Client: My target is the calponin-homology domain of Drosophila melanogaster Mical, an [F-actin]-monooxygenase: LPQGATLLRWISAQLHSYQFIPELKEASDVFRNGRVLCALINRYRPDLIDYAATKDMSPVECNELSFAVLERELHIDRVMSAKQSLDLTELESRIWLNYLDQICDLFR

The starting binder is a nanobody: EVQLVESGGGLVQPGRSLTLSCAASGFTFSTIIMGWYRQAPGKQRELVAAILDDRWNYADSVKGRFTISRDNAKNSIYLQMNSLRPEDTALYYCAAFIESRYRVYWGQGTQVTVSS

Backbone model:
């Protein structure tokens, strides 16, 4: 099983050419600006998310779009609301890492 | 096969209490994160409480009113809900976050309705 650091490093590598992607050191970095999952989905399924259109969206709006697309189109269940994704505790961060593992397993 | 079965929901008046139960099977219970989620009509599913071993966390809206617990011998988690409010009305789901399987498993849910 990949460690959280390994997972975050893989995500960063997939997104090296995308603008507005922060350094990913912990699970909360994936969700703080809302653009990381949008970019990742766009990278592998550009038909599902238009990354350029997200630059005017708030972090909550971006995460909501990503979670909805992942659930509706890619069949990965939501694990928390978009609002909850912006203020993670340690235990919630582990739940989010599990969610990210599912997403990354889908694209690997 | 992983199964999660919730029970204990019902119709109650504001200010009263309920205890929800979730019986789990099909995995090694004691080393995974378990949680309670809820979803009200027209709203997104939200985490209410989570527990791993002797650690736990709660959504701000339920802190001080709800308590999550687990009984490893019975492969069960519980949610004690006190001082219930109409805004606690929702379908409550049990969830298991099984890292070795890269999956979240959900129960079918138990309805809690808080209404005069």
């Amino acid at each position: 099983l990949p460690q959280g650091a390994t997972l975050l490093r893989w995500i960063s590598a997939q997104l090296h050419s995308y603008q507005f992607i922060p350094e990913l050191k912990e699970a909360s970095d994936v969700f703080r600006n809302g653009r990381v999952l949008c970019a990742l989905i766009n990278r592998y399924r550009p038909d599902l998310i238009d990354y350029a259109a997200t630059k005017d969206m708030s972090p909550v709006e971006c995460n909501e779009l990503s979670f909805a697309v992942l659930e509706r189109e890619l069949h990965i269940d939501r694990v928390m609301s978009a609002k909850q994704s912006l203020d993670l505790t340690e235990l919630e961060s582990r739940i989010w890492l599990n969610y990210l593992d599912q997403i990354c397993d889908l694209f690997r | 096969e992983v199964q999660l079965v919730e029970s204990g929901g019902g119709l109650v008046q504001p200010g009263r209490s309920l205890t929800l139960s979730c019986a789990a099977s099909g995995f090694t219970f004691s080393t995974i994160i378990m949680g309670w989620y809820r979803q009200a009509p027209g709203k997104q599913r939200e985490l209410v409480a989570a527990i791993l071993d002797d650690r736990w966390n709660y959504a701000d809206s339920v802190k001080g009113r709800f308590t999550i617990s687990r009984d490893n011998a019975k492969n069960s988690i519980y949610l004690q809900m006190n001082s219930l409010r109409p805004e606690d009305t929702a379908l409550y789901y049990c969830a298991a976050f099984i890292e070795s399987r890269y999956r979240v498993y959900w129960g079918q849910g138990t309805q809690v309705t808080v209404s005069s």

Where do they meet?

Consultant: The site includes the target's hydrophobic Val79, on a loop, and Leu91 and Ile95, on a helix, along with charged Glu90, Arg94, Asp101 and Asp105. All three nanobody CDRs and several framework residues take part. Numbering is sequential along each chain. The structures are computed, and every effect I describe rests on how a prediction rates the interface, not on measurement.

Client: What does p.Asn57Arg do in the binder's CDR2?

Consultant: It is expected to help, and this variant becomes the current lead. Asparagine hydrogen-bonds to target Thr89 and rests against Leu91. Arginine instead reaches target Asp87 and Glu92, forming salt bridges that may explain the gain.

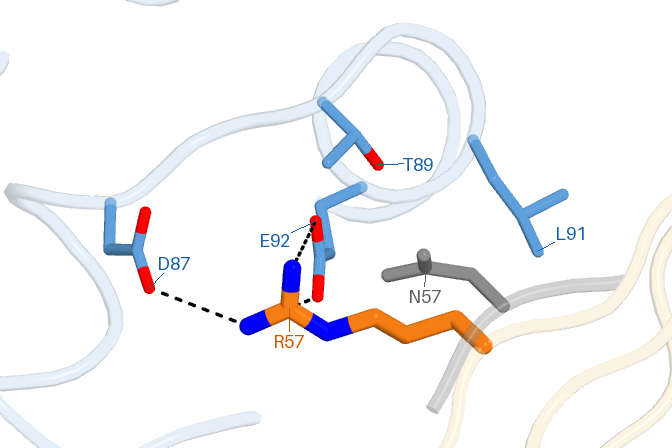
Binder p.Asn57Arg, with the old side chain gray, the new one orange, and target Asp87, Thr89, Leu91 and Glu92 blue. Each close-up shows one of several predicted models, with close polar atoms joined by dashes; some don't hold up in repeat predictions, and the text doesn't count them.

Client: And p.Phe97Ile in CDR3?

Consultant: Predicted binding is weaker. Phenylalanine lies against target Val79, Ile95 and Asn98. Isoleucine may be too small to span them, but the variant has no reliable placement to inspect.

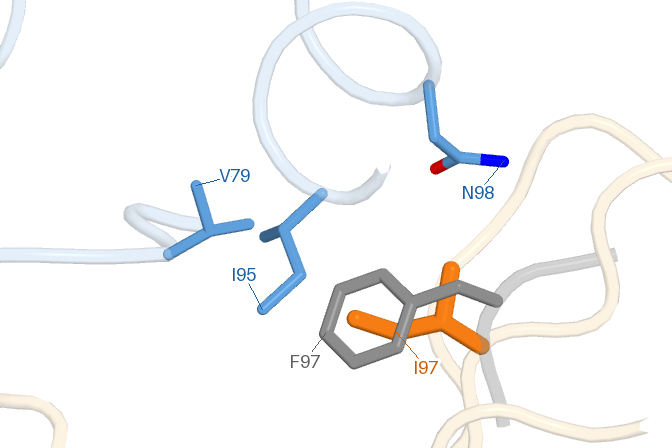
Binder p.Phe97Ile with target Val79, Ile95 and Asn98.

Client: What about p.Phe97Val?

Consultant: This is also expected to hurt. The modelled arrangement is again uncertain, so lost hydrophobic coverage is only an inference.

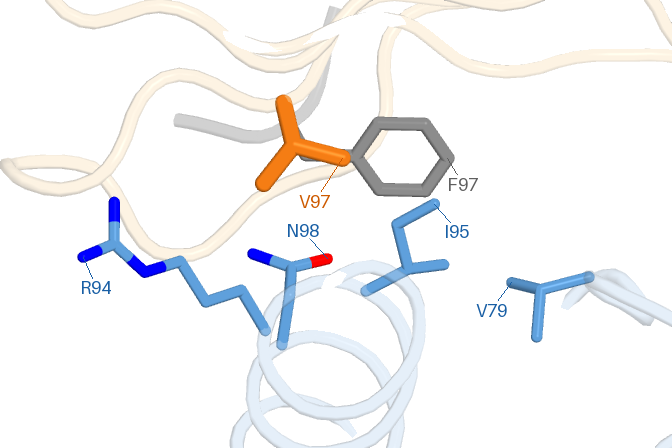
Binder p.Phe97Val with target Val79, Arg94, Ile95 and Asn98.

Client: How does p.Arg55Tyr fare in CDR2?

Consultant: It is expected to reduce affinity. Arginine forms a salt bridge with target Glu90, which neutral tyrosine cannot do. That is a plausible cause, though where tyrosine sits is unresolved.

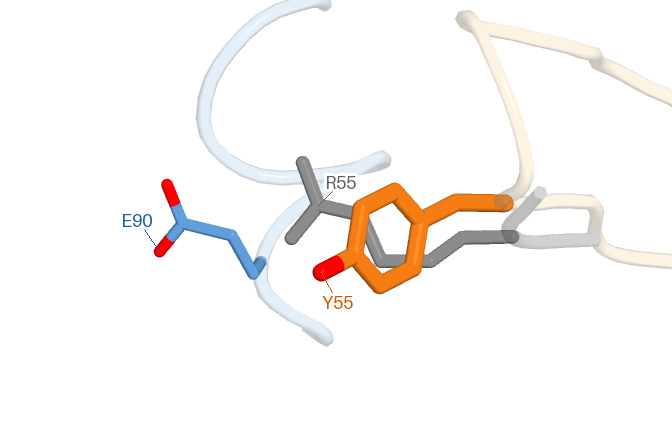
Binder p.Arg55Tyr with target Glu90.

Client: Suppose p.Ile33Leu in CDR1 comes with p.Tyr102Lys in CDR3?

Consultant: Predicted binding is stronger, and both join Arg57 in the current lead. Leucine keeps contact with target Arg94 and Ile95, though here it misses Leu91. Lysine retains tyrosine's contact with target Asp101 and adds a salt bridge to Asp105, despite nearby Arg108. The charge pairing looks useful, but this variant alone cannot separate the substitutions.

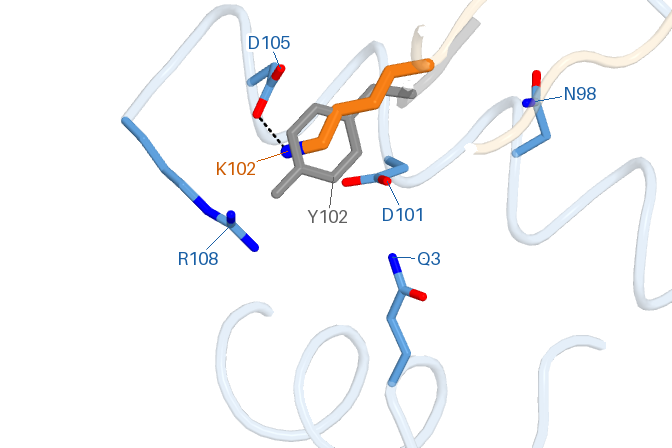
Binder p.Tyr102Lys with target Asp101, Asp105 and Arg108.

Client: What happens with p.Val104Phe in CDR3?

Consultant: It is expected to hurt. Valine only grazes the target, while phenylalanine presses against its Val79, Ile95 and Asn98. However, binder Tyr37 loses its hydrogen bond to the target's Val79 backbone, and binder Leu33 and Leu47 lose some packing. The ring may displace its neighbors.

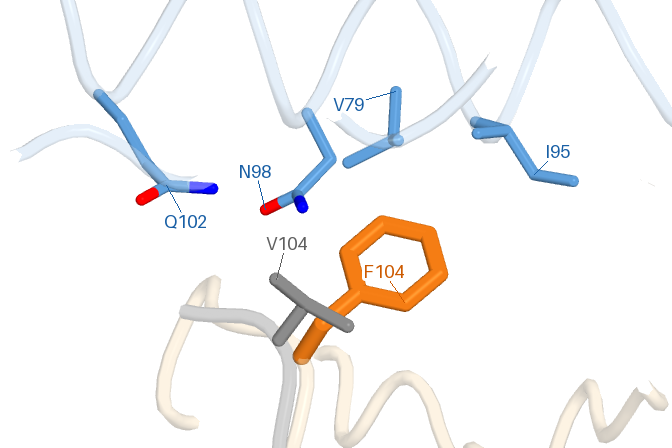
Binder p.Val104Phe with target Val79, Ile95, Asn98 and Gln102.

Client: And p.Arg57Thr?

Consultant: That is expected to enhance affinity, so the current lead now carries Leu33, Thr57 and Lys102. In the preceding lead, arginine no longer shows its salt bridges: it hydrogen-bonds to target Thr89 and touches Leu91. Threonine does the same more compactly. Binder Leu52 and Arg55 gain packing against target Arg94 and Glu90 respectively, suggesting that CDR2 settles closer, although binder Leu47 leaves target Met80 and Gln84.

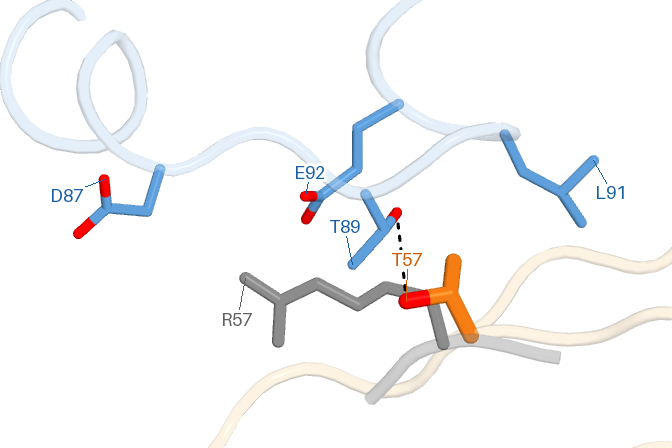
Binder p.Arg57Thr with target Asp87, Thr89, Leu91 and Glu92.

Client: What does p.Arg103Tyr do in CDR3?

Consultant: Predicted binding is much weaker. Arginine only brushes target Asn98 and Gln102, and tyrosine makes no lasting contact, so direct interactions explain little. The loop may shift, since binder Phe97 loses target Val79 and binder Lys102 loses target Asp101.

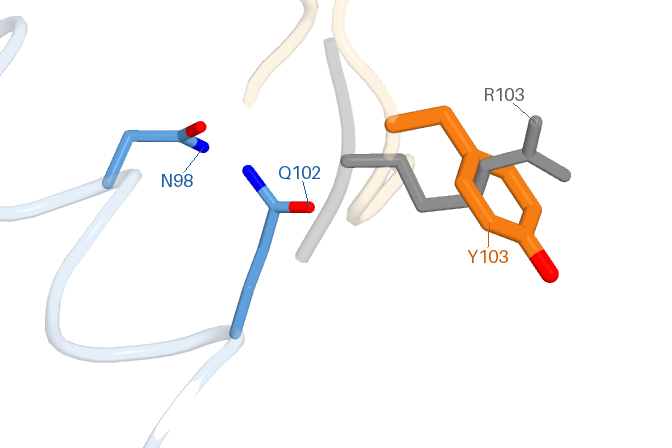
Binder p.Arg103Tyr with target Asn98 and Gln102.

Client: How about p.Glu99Gln with p.Val104Glu, both in CDR3?

Consultant: Together they are expected to reduce affinity sharply. Glutamine gives up the salt bridge to target Arg94. Glutamate at 104 still meets target Val79 and gains a hydrogen bond to Gln102, but brings negative charge near Asp77. Either change could be responsible.

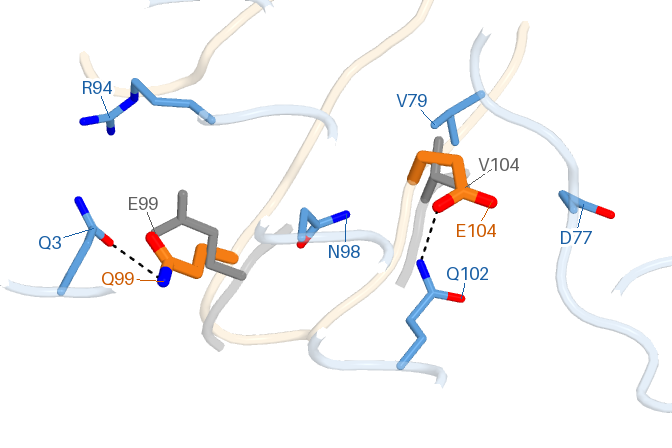
Binder p.Glu99Gln and p.Val104Glu with target Asp77, Val79, Arg94 and Gln102.

Client: And p.Glu99Lys with p.Lys102Asn?

Consultant: This pair is expected to hurt greatly. Lysine at 99 cannot pair with target Arg94 and merely skims Asn98. Asparagine at 102 trades the salt bridge with target Asp105 for a hydrogen bond. Both remove charge pairing, and their shares of the loss are unknown.

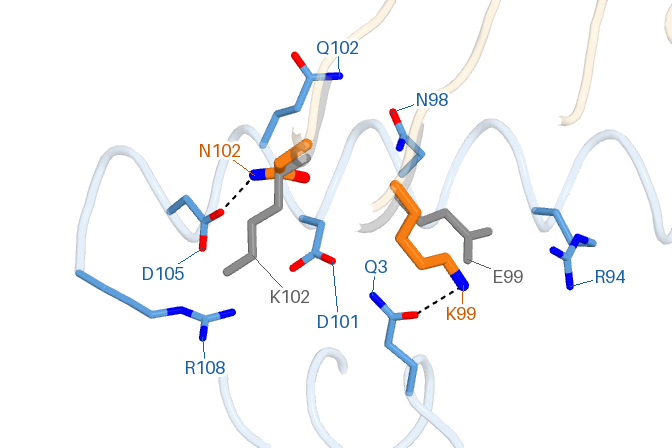
Binder p.Glu99Lys and p.Lys102Asn with target Arg94, Asn98, Gln102 and Asp105.

Client: What comes of p.Arg103Pro?

Consultant: Predicted binding is far weaker. Like arginine, proline has little contact with the target, yet binder Arg55, Thr57 and Phe97 all lose some packing. Together with the tyrosine result, this suggests Arg103 supports the interface indirectly.

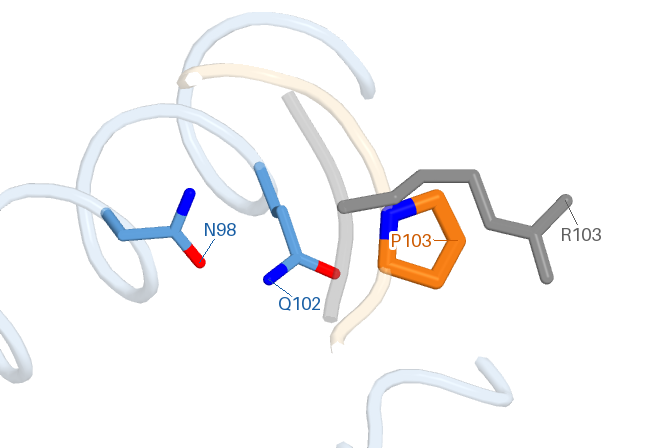
Binder p.Arg103Pro with target Asn98 and Gln102.

Client: What about p.Leu33Tyr?

Consultant: It is expected to reduce affinity substantially. Tyrosine covers target Leu91, Arg94 and Ile95, as leucine does in the current lead, and adds a hydrogen bond to Arg94. But binder Leu47, Thr57 and Lys102 lose packing, perhaps because the ring needs too much room.

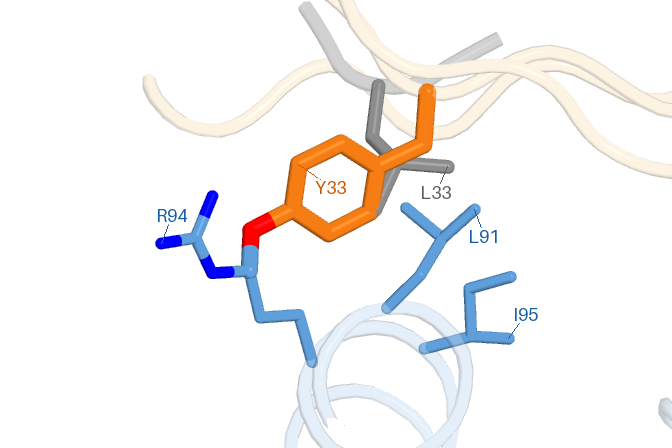
Binder p.Leu33Tyr with target Leu91, Arg94 and Ile95.

Client: How do p.Thr57Leu and p.Val104Ile fare together?

Consultant: They are expected to hurt. Leucine touches target Leu91 and Glu92 but lacks the hydroxyl to hydrogen-bond with Thr89. Isoleucine meets target Val79 as valine does. The missing bond is a reasonable suspect, though neither substitution is isolated.

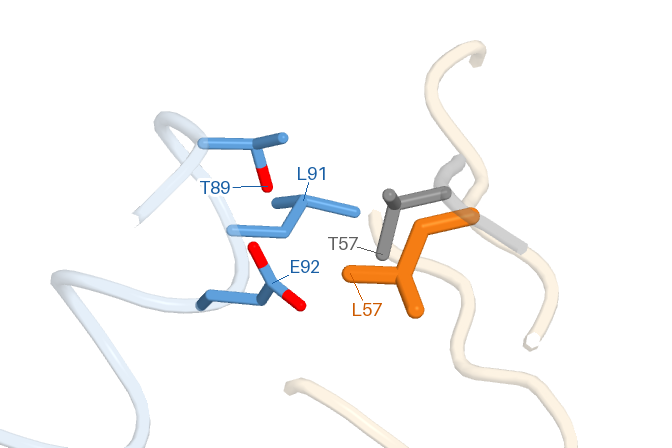
Binder p.Thr57Leu with target Thr89, Leu91 and Glu92.

Client: And p.Leu33Ile, restoring the starting residue?

Consultant: Predicted binding is essentially unchanged, and the current lead keeps leucine. Both isomers sit against target Leu91, Arg94 and Ile95. This points to Lys102 as the likely source of the earlier paired gain.

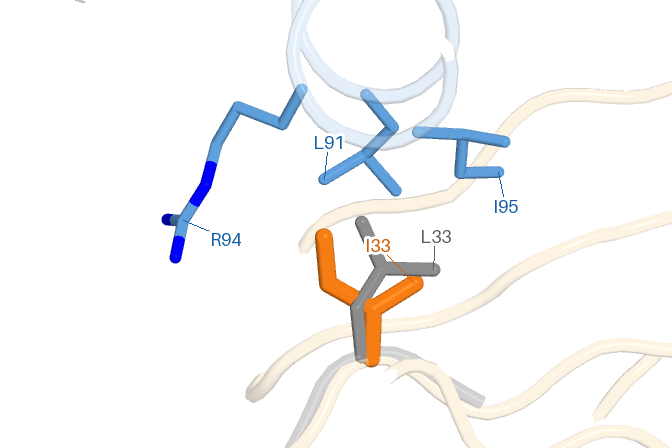
Binder p.Leu33Ile with target Leu91, Arg94 and Ile95.

Client: What does p.Arg55Lys do?

Consultant: It is expected to leave affinity about the same, so Arg55 stays. Lysine preserves the salt bridge to target Glu90 and also touches Leu91. Positive charge seems to matter more than which residue supplies it.

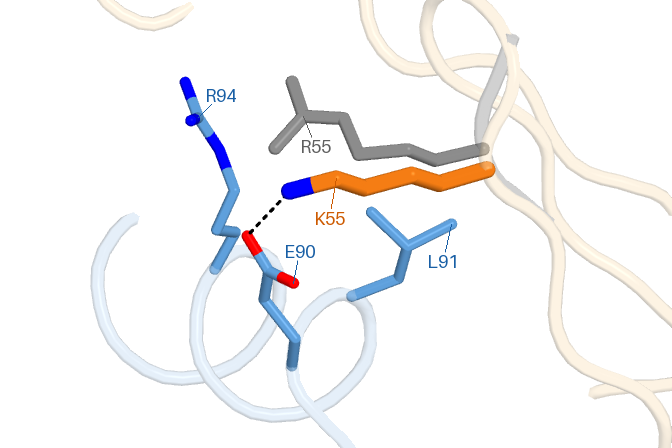
Binder p.Arg55Lys with target Glu90, Leu91 and Arg94.

Client: How about p.Phe97Tyr?

Consultant: Predicted binding is much weaker. The ring stays against target Ile95 but loses Val79. The added hydroxyl may be hard to accommodate on this hydrophobic patch.

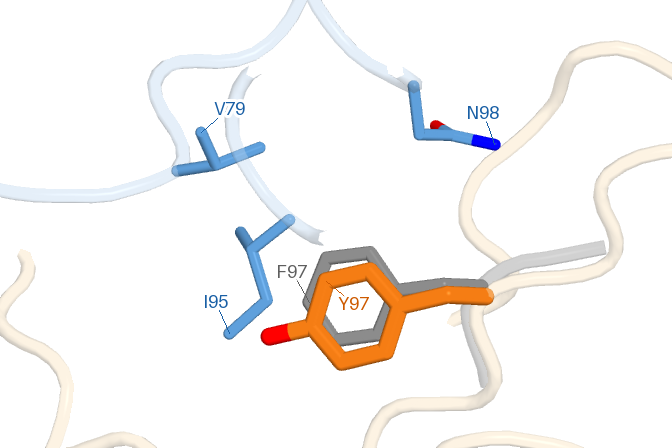
Binder p.Phe97Tyr with target Val79, Ile95 and Asn98.

Client: Suppose p.Leu33Glu accompanies p.Glu99Tyr?

Consultant: That is expected to hurt badly. The salt bridge to target Arg94 moves from binder position 99 to 33, while tyrosine lies along target Arg94, Ile95 and Asn98. Placing a carboxylate against the target's Leu91 and Ile95 may be costly, but so may replacing binder Glu99.

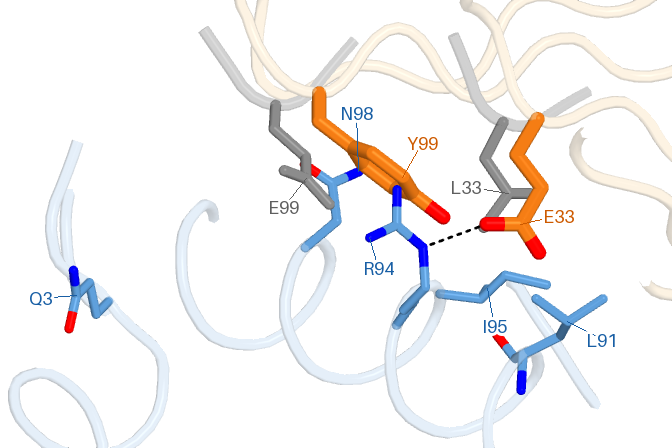
Binder p.Leu33Glu and p.Glu99Tyr with target Leu91, Arg94, Ile95 and Asn98.

Client: And p.Arg55Tyr with p.Arg103Asn?

Consultant: The pair is expected to reduce affinity greatly. Tyrosine loses the salt bridge to target Glu90 and scarcely reaches Leu91. Asparagine, like arginine, only brushes target Asn98 and Gln102. Both binder positions are sensitive on their own, so both may contribute.

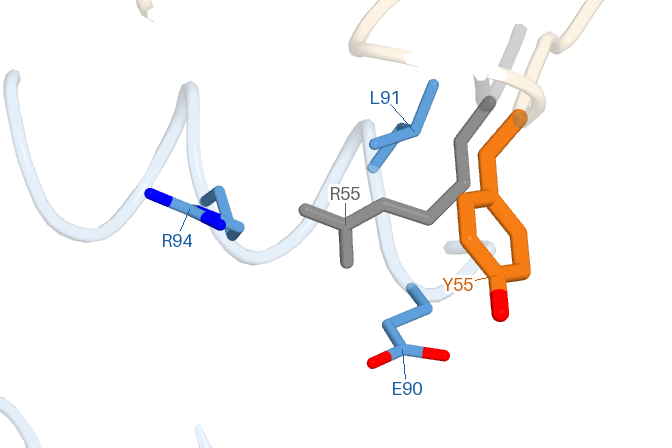
Binder p.Arg55Tyr with target Glu90, Leu91 and Arg94.

Client: Which design is best overall?

Consultant: The current lead, carrying p.Ile33Leu, p.Asn57Thr and p.Tyr102Lys: EVQLVESGGGLVQPGRSLTLSCAASGFTFSTILMGWYRQAPGKQRELVAAILDDRWTYADSVKGRFTISRDNAKNSIYLQMNSLRPEDTALYYCAAFIESRKRVYWGQGTQVTVSS

Its predicted binding is far stronger than the starting binder's, and its interface is modelled with confidence.

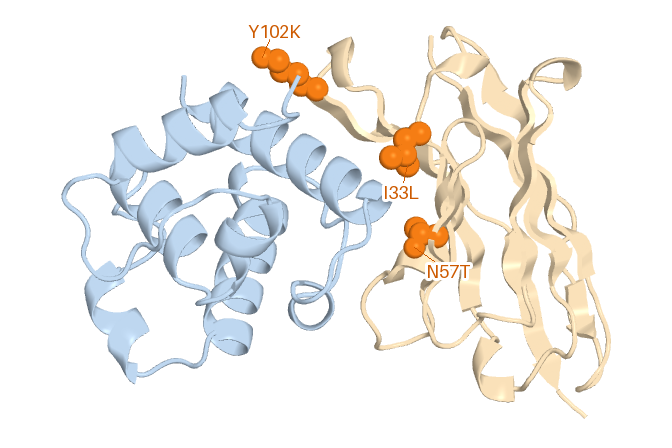
The whole final complex, with the target pale blue, the binder pale orange and side chains that differ from the start as orange spheres.

Client: What does this target want from a binder?

Consultant: The predictions favor a closely fitted hydrophobic center: binder Phe97 against target Val79 and Ile95, leucine or isoleucine at 33 against target Leu91 and Ile95, and a small valine at 104. Around it they favor matched charges, with arginine or lysine at 55 for target Glu90, glutamate at 99 for target Arg94, and lysine at 102 for target Asp105. The evidence for 99 and 102 comes from paired substitutions.

They also favor compact, hydrogen-bonding threonine at 57 beside target Thr89, and keeping binder Arg103 despite its sparse contacts. Framework Tyr37, Gln44 and Trp106 supply further hydrogen bonds, though no variant probes them. The predictions argue against shrinking Phe97 or adding a hydroxyl to it, putting aromatic rings at 33 or 104, and breaking the salt bridges. An extra contact at one position can come at the cost of the fit elsewhere.